# Designing a minibinder around a tryptophan on a HEAT repeat protein

A tryptophan is the landmark of this site. It sits with a cluster of phenylalanines on the helices of a HEAT repeat domain-containing protein from Cyanobacteriota, and our 65-residue minibinder lies against it.

The target: MSLLIQCLQQLILEENFKDPEIVKNQEYFLELALFVLTIGDFQQRWDIAKVFNRLGAIAISPLIEILEDEEAEEELRFFAVRILGDLKDESAIEPLVRLLKTSDSEELREIIGTVLGQIGTTAIASLTSLLATENTRLLAVRSLSYIRCQEIITPLLSVVQDLDVGVRGAAIEALSNFHDERIAPVLLNALDDVAATVRRYAVQGLGLRSNLRDKLDLTNRLQPRLYDFNLDVCCAAAGAISRMGDDAAARHLFQVLISPHTPMKLQIEVIRALSWLGTLSSLTYLRQALDQLSTPTLWQEIVTVLGRVQQPNLKSAAGEILLDILKIKHPAVEIASVKSAIALSLGQLGTTQAIEPLTALLADTDAPVRLHAIAALKNLAQ

The starting binder: GPGIDVEEFKKSETWRKFKYRMSIDYAKKGDTEALYNAMMDYVDENVKNEDEKEYLKERVKKYLS

Modelled complex:
Amino acid sequence: MSLLIQCLQQLILEENFKDPEIVKNQEYFLELALFVLTIGDFQQRWDIAKVFNRLGAIAISPLIEILEDEEAEEELRFFAVRILGDLKDESAIEPLVRLLKTSDSEELREIIGTVLGQIGTTAIASLTSLLATENTRLLAVRSLSYIRCQEIITPLLSVVQDLDVGVRGAAIEALSNFHDERIAPVLLNALDDVAATVRRYAVQGLGLRSNLRDKLDLTNRLQPRLYDFNLDVCCAAAGAISRMGDDAAARHLFQVLISPHTPMKLQIEVIRALSWLGTLSSLTYLRQALDQLSTPTLWQEIVTVLGRVQQPNLKSAAGEILLDILKIKHPAVEIASVKSAIALSLGQLGTTQAIEPLTALLADTDAPVRLHAIAALKNLAQ
Amino acid sequence: GPGIDVEEFKKSETWRKFKYRMSIDYAKKGDTEALYNAMMDYVDENVKNEDEKEYLKERVKKYLS
């Protein structure tokens, strides 16, 4: 077996297939490859699969016969489908679609759908007609999504209001990767979908379109999703709004952060979103949040994200905020975990004016505070 | 040894699902590194027995070598 596989692979590596007389032997090579595929173990099937790429279209009919034989070993049928995908020949499309429609095997249906996507643009018309049938619609949407070309946009647009949440969600997710002008209105409508999964994909898709922020008023259109009933939608909205980058975005994030009904998980994501937004205005809101919030966990998160800013002018502003709360003895500073985070953040920012306050922290009663003050002073001495 | 009865393991649902996932992920992934990473993640997330994990990770390396 291994010697046969090696011989067939070697014949392929030789460019003998350009010689017309050697091309006549393709039927013998096909028969030998099919023999190995039929009786081989998983490793032997894996190794022989490469040979079929060189054989080309003559392998299509025998592979389809294997695929359609319900008495054939299931592993053999899966390799037939996988190899048909490697061949990328459009003559395989109709047989694969036929089997997809009639098979009860979820694994077989999944690999056929994947392979139709691998075949590419020549499968789009067939995949589009699968959208008409409820039991193939979701798989067709997923298969179209692998093709990643402009021709999938119109078929996917046809199912963005399908009754099935999975279908709508998959279509909207796939469409978000394109810049066709028909997509943004669909995403805006989907912000009010009854299904949280669809609302989340719509929010994420609009977050990728900050270039349309002003034209479509995206900062304000996304704002209600910060108060969504579903927490994952809320967190996605915080991320999308941070990408808008304007003062209204920072204000909306601040307002949800200080709201007394906002869950702590969302408050933490909003603090991170204000940091990612990355403006002097967003840092000012983080400073104000220290006065509006009284939860040690949230104070620690604010101090931590201030230490992560990268732009030089923001580093300076963040360092001034941290120094000021130490100077005025803000209530947050009295908590050991927050004090420890301030020390770490001042070191990360490179705030040289922090040397004296950090040196004072070497005498702190809390060991983590002392350790982080030492580390910060070492960072500043570099 | 691999720490498992290989002949008996190859009769298991775990082995069958691994083979199907390997074939499906091959069709999805464009390069060997992407396929390797996808299969390592699959094994870590879906296989509970540590000796079976180790065997399957070695099989992934073998198939992609």

All structures here are computer models, and the effects on binding are predicted from those models rather than measured.

The target's aromatic patch is W46, F42, F78 and F79. Nearby are its R82, I111, T114, V115, Q118 and Y146, and the acidic E74, E75, D86, E107 and E110. The binder makes most of its contacts through helix 2, with help from Y63 on helix 4. Mutations are always in the binder, and each mutant is built on the best design so far, the template.

## 1. A27V + A34E + K61D

A27, on helix 2, only brushes the target's T114 and Q118, while A34 (helix 3) and K61 (helix 4) make no lasting contact. Introduced into the starting design, these mutations produce a predicted gain in binding.

V27 nestles against the target's R82, I111, T114 and V115, although binder M22 loses F42 and binder L35 loses W46. E34 and D61 stay off the interface. Valine filling a largely nonpolar hollow is the likeliest explanation, but it isn't tested alone. All three mutations enter the template.

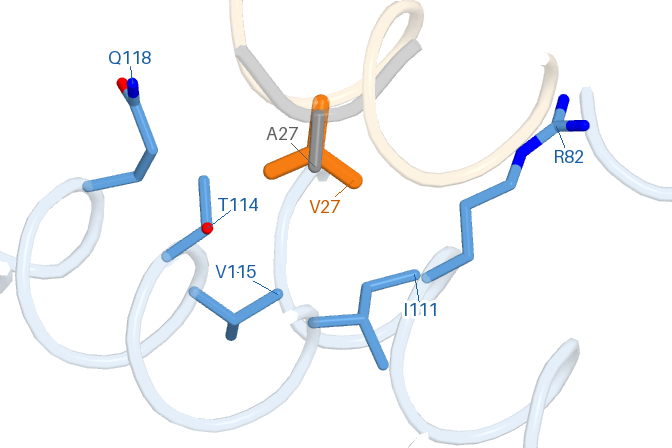
A27V beside target R82, I111, T114, V115 and Q118, with the old side chain gray, the new one orange and target residues blue. Only one of the repeated predictions is pictured each time, with dashes for its possible hydrogen bonds; the text counts only contacts that most of the models share.

## 2. K48S

K48 lies in a binder loop, with no regular contact with the target. The thing to know about K48S is that it leaves predicted binding about where it was. Serine makes no contact either, so the template keeps its lysine.

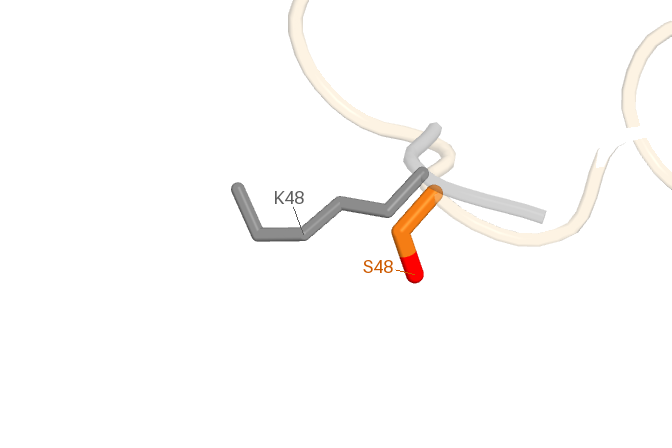
K48S, with no target residue near enough to draw.

## 3. R16K + S23L + V47I

On helix 2, R16 forms a salt bridge with the target's E107 and S23 touches its F78. V47 is in a loop, off the interface. This variant shows poorer predicted binding.

K16 pairs with E74 instead, L23 reaches the whole aromatic patch plus R82, and I47 touches nothing on the target. Binder I24 loses F78. Leucine looks well suited to those rings, so the contacts don't readily explain the loss. The template stands.

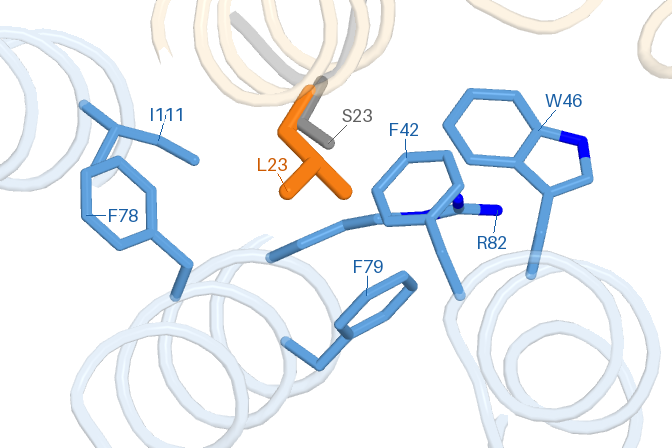
S23L among target F42, W46, F78, F79, R82 and I111.

## 4. Y20F + R21Y + Y26D

All three sit on helix 2. Y20 rests against the target's F78 and E107, R21 pairs with E110, and Y26 lies on W46, R82 and D86. If I had to sum up the prediction, it'd be much worse.

The model can't place this mutant reliably, so there are no new contacts to read. Losing a salt bridge and putting a negative charge near the target's D86 could both hurt. Nothing is kept.

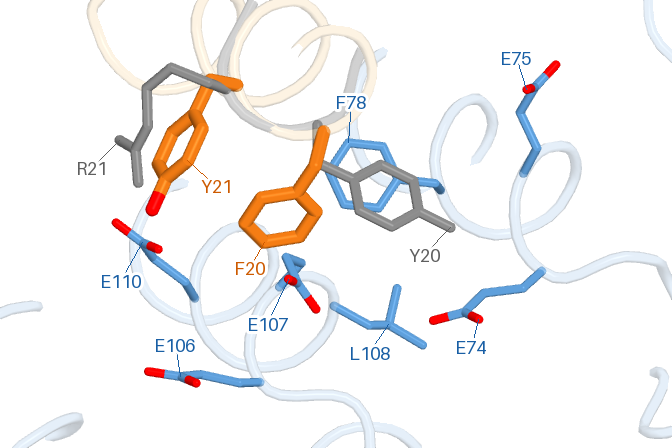
Y20F and R21Y laid onto the earlier design's pose, near target E74, E75, F78, E107 and E110.

## 5. R21Y + M22Q + V27I

R21 pairs with the target's E110, M22 leans on W46, and V27 fills the hollow by I111 and V115. Introduced into the template, these mutations produce a large predicted loss in binding.

Again no trustworthy pose emerges. R21Y is shared with the previous mutant, which casts suspicion on it, but a polar glutamine against W46 or extra bulk at 27 might also contribute. The template is unchanged.

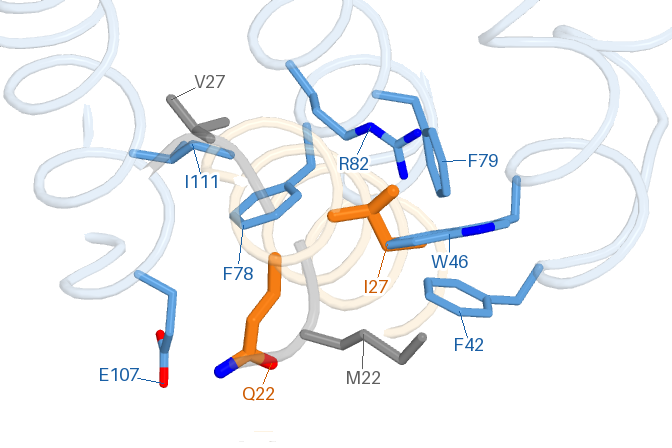
V27I and M22Q laid onto the earlier design's pose, near target F42, W46, F78, R82 and I111.

## 6. S23L

Here S23, which touches only the target's F78, is changed by itself. The thing to know about S23L is that it strengthens the predicted interaction.

L23 contacts the target's F42, W46, F78, F79 and R82, probably burying greasy surface that the small, polar serine cannot cover. Binder R16 also picks up E74, Y20 gains E75, and I24 trades F78 for E107. S23L joins the template, and the loss in mutant 3 now seems to trace to its companions or to the combination.

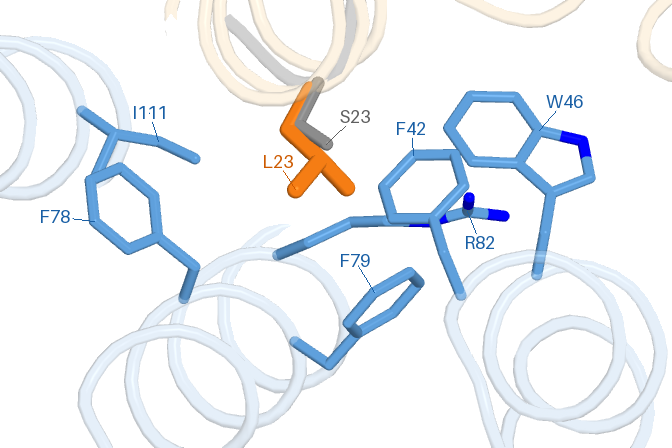
S23L with target F42, W46, F78, F79, R82 and I111.

## 7. V6L + V47I + K48S

V6 on helix 1 and the loop residues V47 and K48 are all off the interface. This variant shows poorer predicted binding.

The replacements make no contacts either, but binder R16 loses its salt bridge to the target's E74. V47I appears both here and in mutant 3, so it may disturb the binder's own packing, though it is never isolated. The template stays.

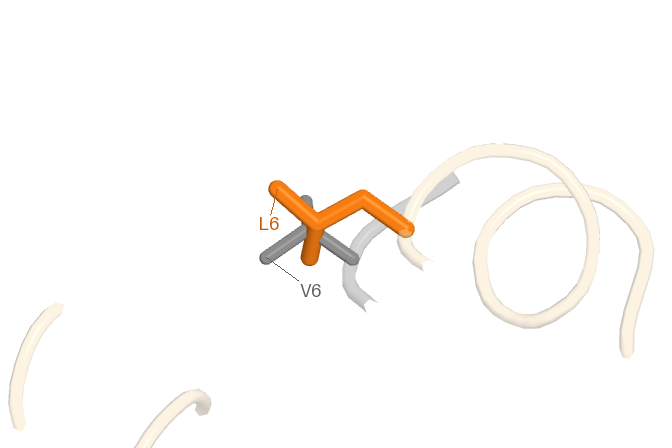
V6L, with no target residue within drawing range.

## 8. R16K + K29Y + E33P

R16 now forms salt bridges with the target's E74 and E107. K29 (helix 2) and E33 (helix 3) don't engage the target. If I had to sum up this prediction in a word, it'd be better.

K16 merely grazes E74, Y29 and P33 make no contact, and binder Y26 loses a hydrogen bond to D86. The contacts don't account for the gain. Proline might steady the start of helix 3, but that is a guess. All three mutations are carried forward.

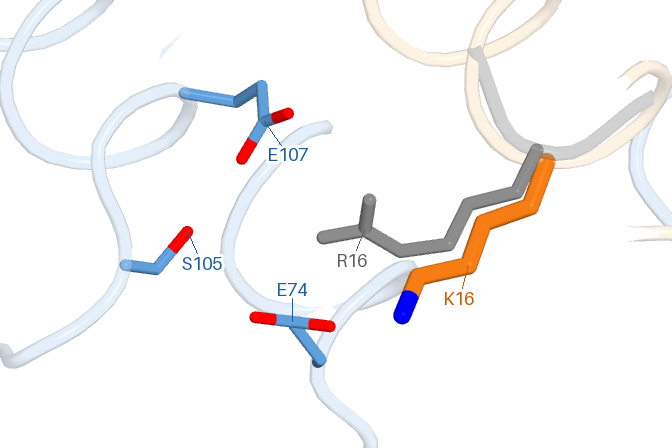
R16K near target E74, S105 and E107.

## 9. K19L + V27A + K28R

On helix 2, K19 lies against the target's F42 and pairs with E75, and K28 pairs with E110. V27 occupies its hollow, with a backbone hydrogen bond to Q118. Introduced into the template, these mutations produce a steep predicted loss in binding.

The pose is too uncertain to interpret. Leucine cannot form a salt bridge and alanine fills less space, which are both plausible costs. Arginine keeps the charge at 28, and its effect is unknown. None is kept.

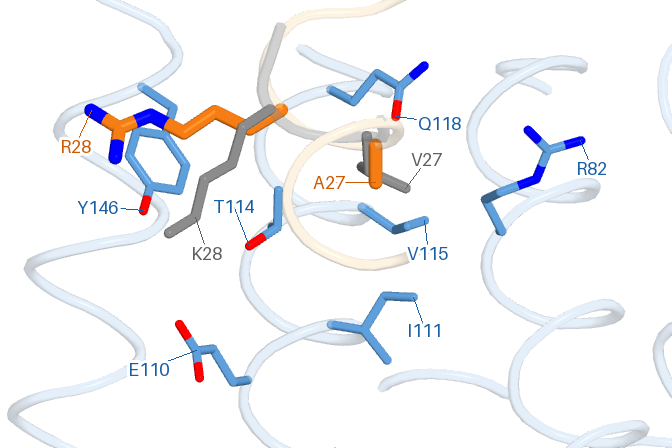
V27A and K28R near target R82, E110, I111, T114, V115, Q118 and Y146.

## 10. K17A

K17, on helix 2, makes only glancing contact with the target's E107. The thing to know about K17A is that it leaves the predicted interaction essentially alone. Alanine gives up that contact, suggesting it contributes little. The template retains K17.

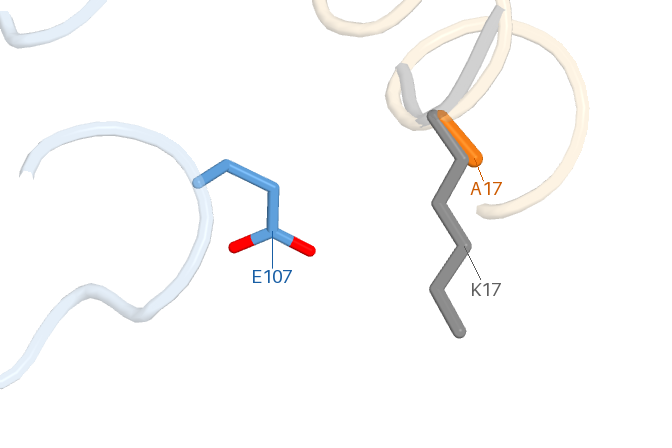
K17A beside target E107.

## 11. M22W + L23I + K28F

M22 touches the target's W46, L23 spans the aromatic patch, and K28 pairs with E110. This variant shows far poorer predicted binding.

W22 contacts F42 and W46, I23 reaches I111 but lets go of W46, and F28 trades the salt bridge for T114 and Y146. Binder Y63 loses F42 and its backbone hydrogen bond to W46. The bulky tryptophan may crowd Y63, and the new nonpolar contacts apparently can't repay what is lost. The template stands.

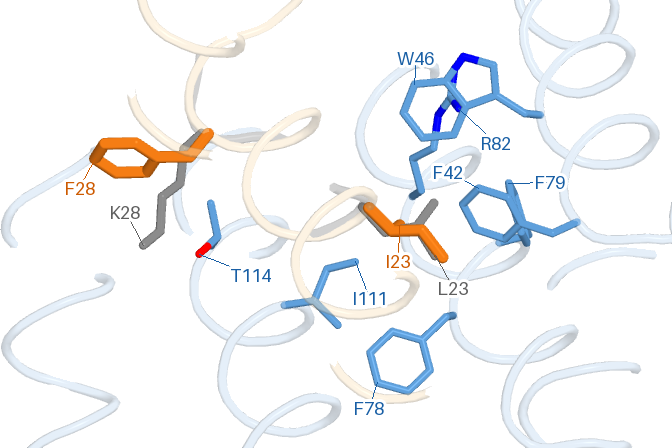
L23I and K28F with target F42, W46, F78, F79, R82, I111 and T114.

## 12. K17R + R21M + Y26W

K17 skims the target's E107, R21 pairs with E110, and Y26 rests on W46, R82 and D86. If I had to sum up the prediction, it'd be far worse.

W26 keeps the tyrosine's neighbors, but R17 and M21 make no stable contact. Binder Y20 shifts from E74 and E75 to a hydrogen bond with E110. Every mutant that replaces R21 has fared badly, hinting that its charge matters, though other mutations always come along. Nothing carries forward.

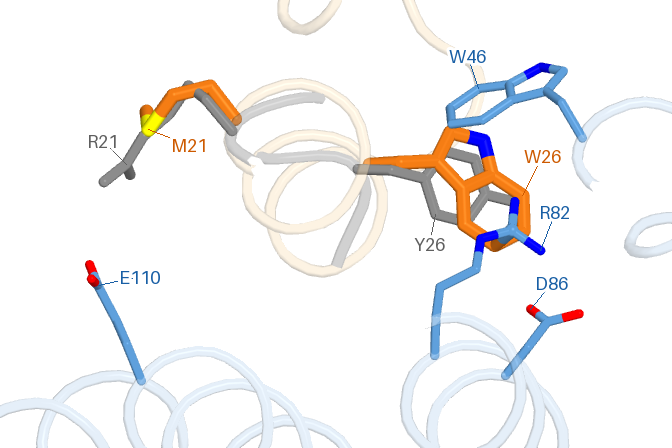
Y26W and R21M near target W46, R82, D86 and E110.

## 13. K16H + Y20D + V27F

K16 grazes the target's E74. Y20 hydrogen bonds to E74 and also contacts E75, F78 and E107, while V27 sits in its hollow. Introduced into the template, these mutations produce a large predicted loss in binding.

H16 and D20 make no lasting contact, and aspartate is probably repelled by the surrounding glutamates. F27 reaches the target's V81 but loses T114 and Q118. Binder R21 and I24 both lose E110, as though the larger ring displaces the helix. The template is unchanged.

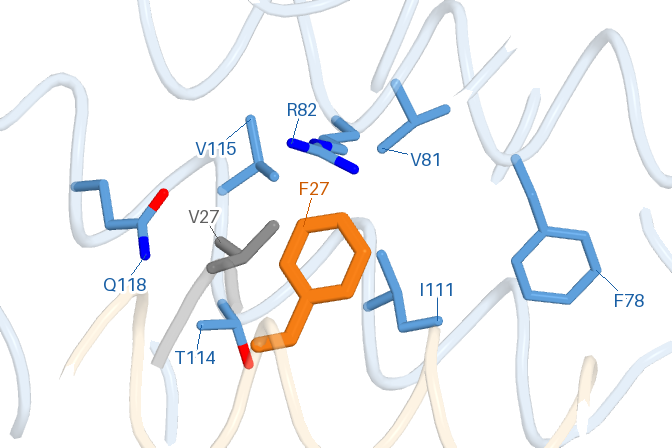
V27F among target F78, V81, R82, I111, T114, V115 and Q118.

## 14. V27L + K28G + L64M

V27 touches the target's R82, I111, T114 and V115, K28 pairs with E110, and L64 on helix 4 brushes W46. The thing to know about this trio is that it greatly weakens the predicted interaction.

L27 loses I111, and G28 and M64 make no contact. Binder R21 also parts from E110, leaving that glutamate without either salt bridge, and Y20 loses packing against E74 and E75. Glycine may loosen the helix as well. The template stays.

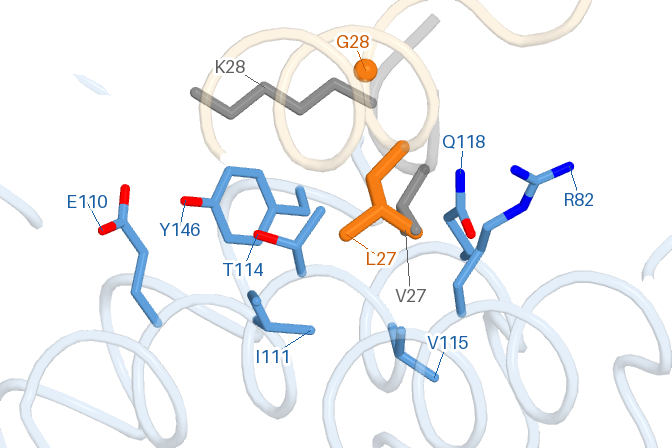
V27L and K28G near target R82, E110, I111, T114, V115, Q118 and Y146.

## 15. R59L

R59, on helix 4, has no persistent contact with the target. The R59L variant shows essentially unchanged predicted binding.

Leucine stays out of the interface too. Binder M22 regains F42 and Y26 hydrogen bonds to R82, while Y63 loses its backbone hydrogen bond to W46. These shifts may cancel or simply matter little. R59 remains.

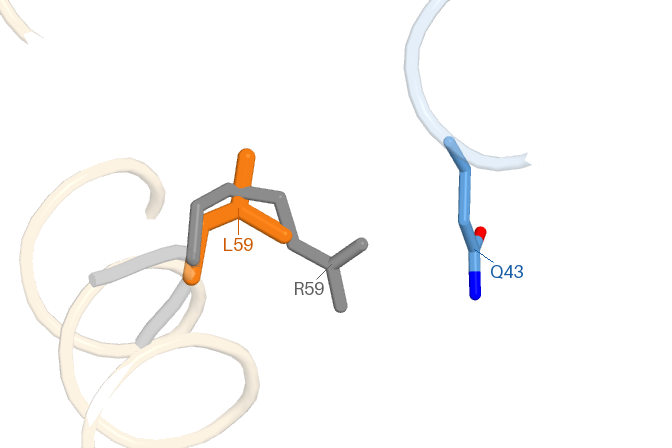
R59L near target Q43.

## 16. K16G + Y20H + L23F

K16 lightly touches the target's E74, Y20 lies among E74, E75, F78 and E107, and L23 covers the aromatic patch. If I had to sum up the prediction, it'd be much worse.

G16 makes no contact, H20 swings toward E107, I111 and E110, and F23 gains I111 but loses W46. Binder R21 loses its salt bridge, I24 loses E107, and V27 loses R82. Like isoleucine, phenylalanine may be the wrong shape at 23, though neither is tested alone. None is kept.

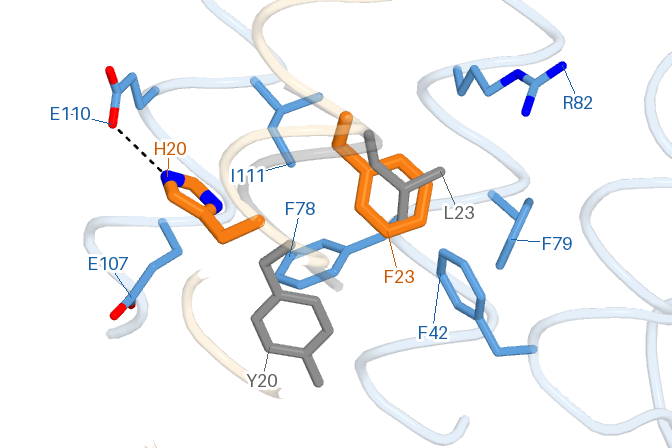
L23F and Y20H with target F42, F78, F79, R82, E107, E110 and I111.

## What this target wants

The best design is mutant 8, which carries R16K + S23L + A27V + K29Y + E33P + A34E + K61D. It has a confidently modelled interface and is predicted to bind far better than the start.

Its sequence: GPGIDVEEFKKSETWKKFKYRMLIDYVKYGDTPELYNAMMDYVDENVKNEDEKEYLKERVDKYLS

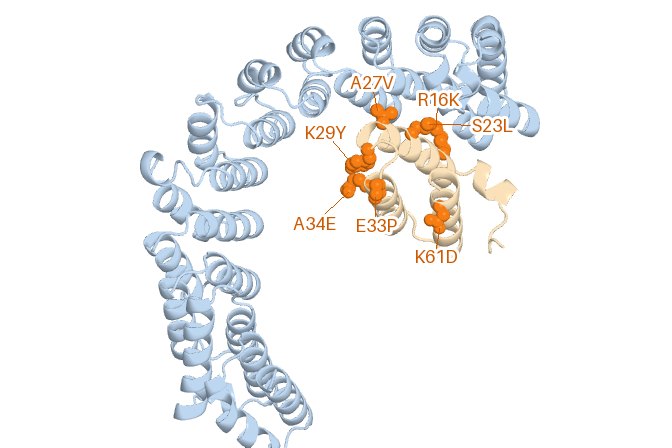
The final complex, with the target pale blue, the binder pale orange and side chains that differ from the start as orange spheres.

The predictions favor a helix with well-fitted, mid-sized nonpolar side chains. Leucine at binder position 23, against the target's W46 and phenylalanines, is the only gain isolated to one mutation. Valine at 27 appears to suit the hollow by I111 and V115. Around them, binder M22, Y26 and Y63 cover W46, I24 meets I111, and Y20 lies between F78 and the glutamates.

They also favor positive charges facing the acidic rim, with binder K19 at E75 and both R21 and K28 at E110. K17A, K48S and R59L each make little predicted difference.

The things to avoid come from combined mutations, so they are less certain: aspartate at 20 or 26, uncharged residues at 19, 21 or 28, and departures from leucine at 23 or valine at 27. Even V47I, away from the interface, appears only in mutants predicted to bind less well.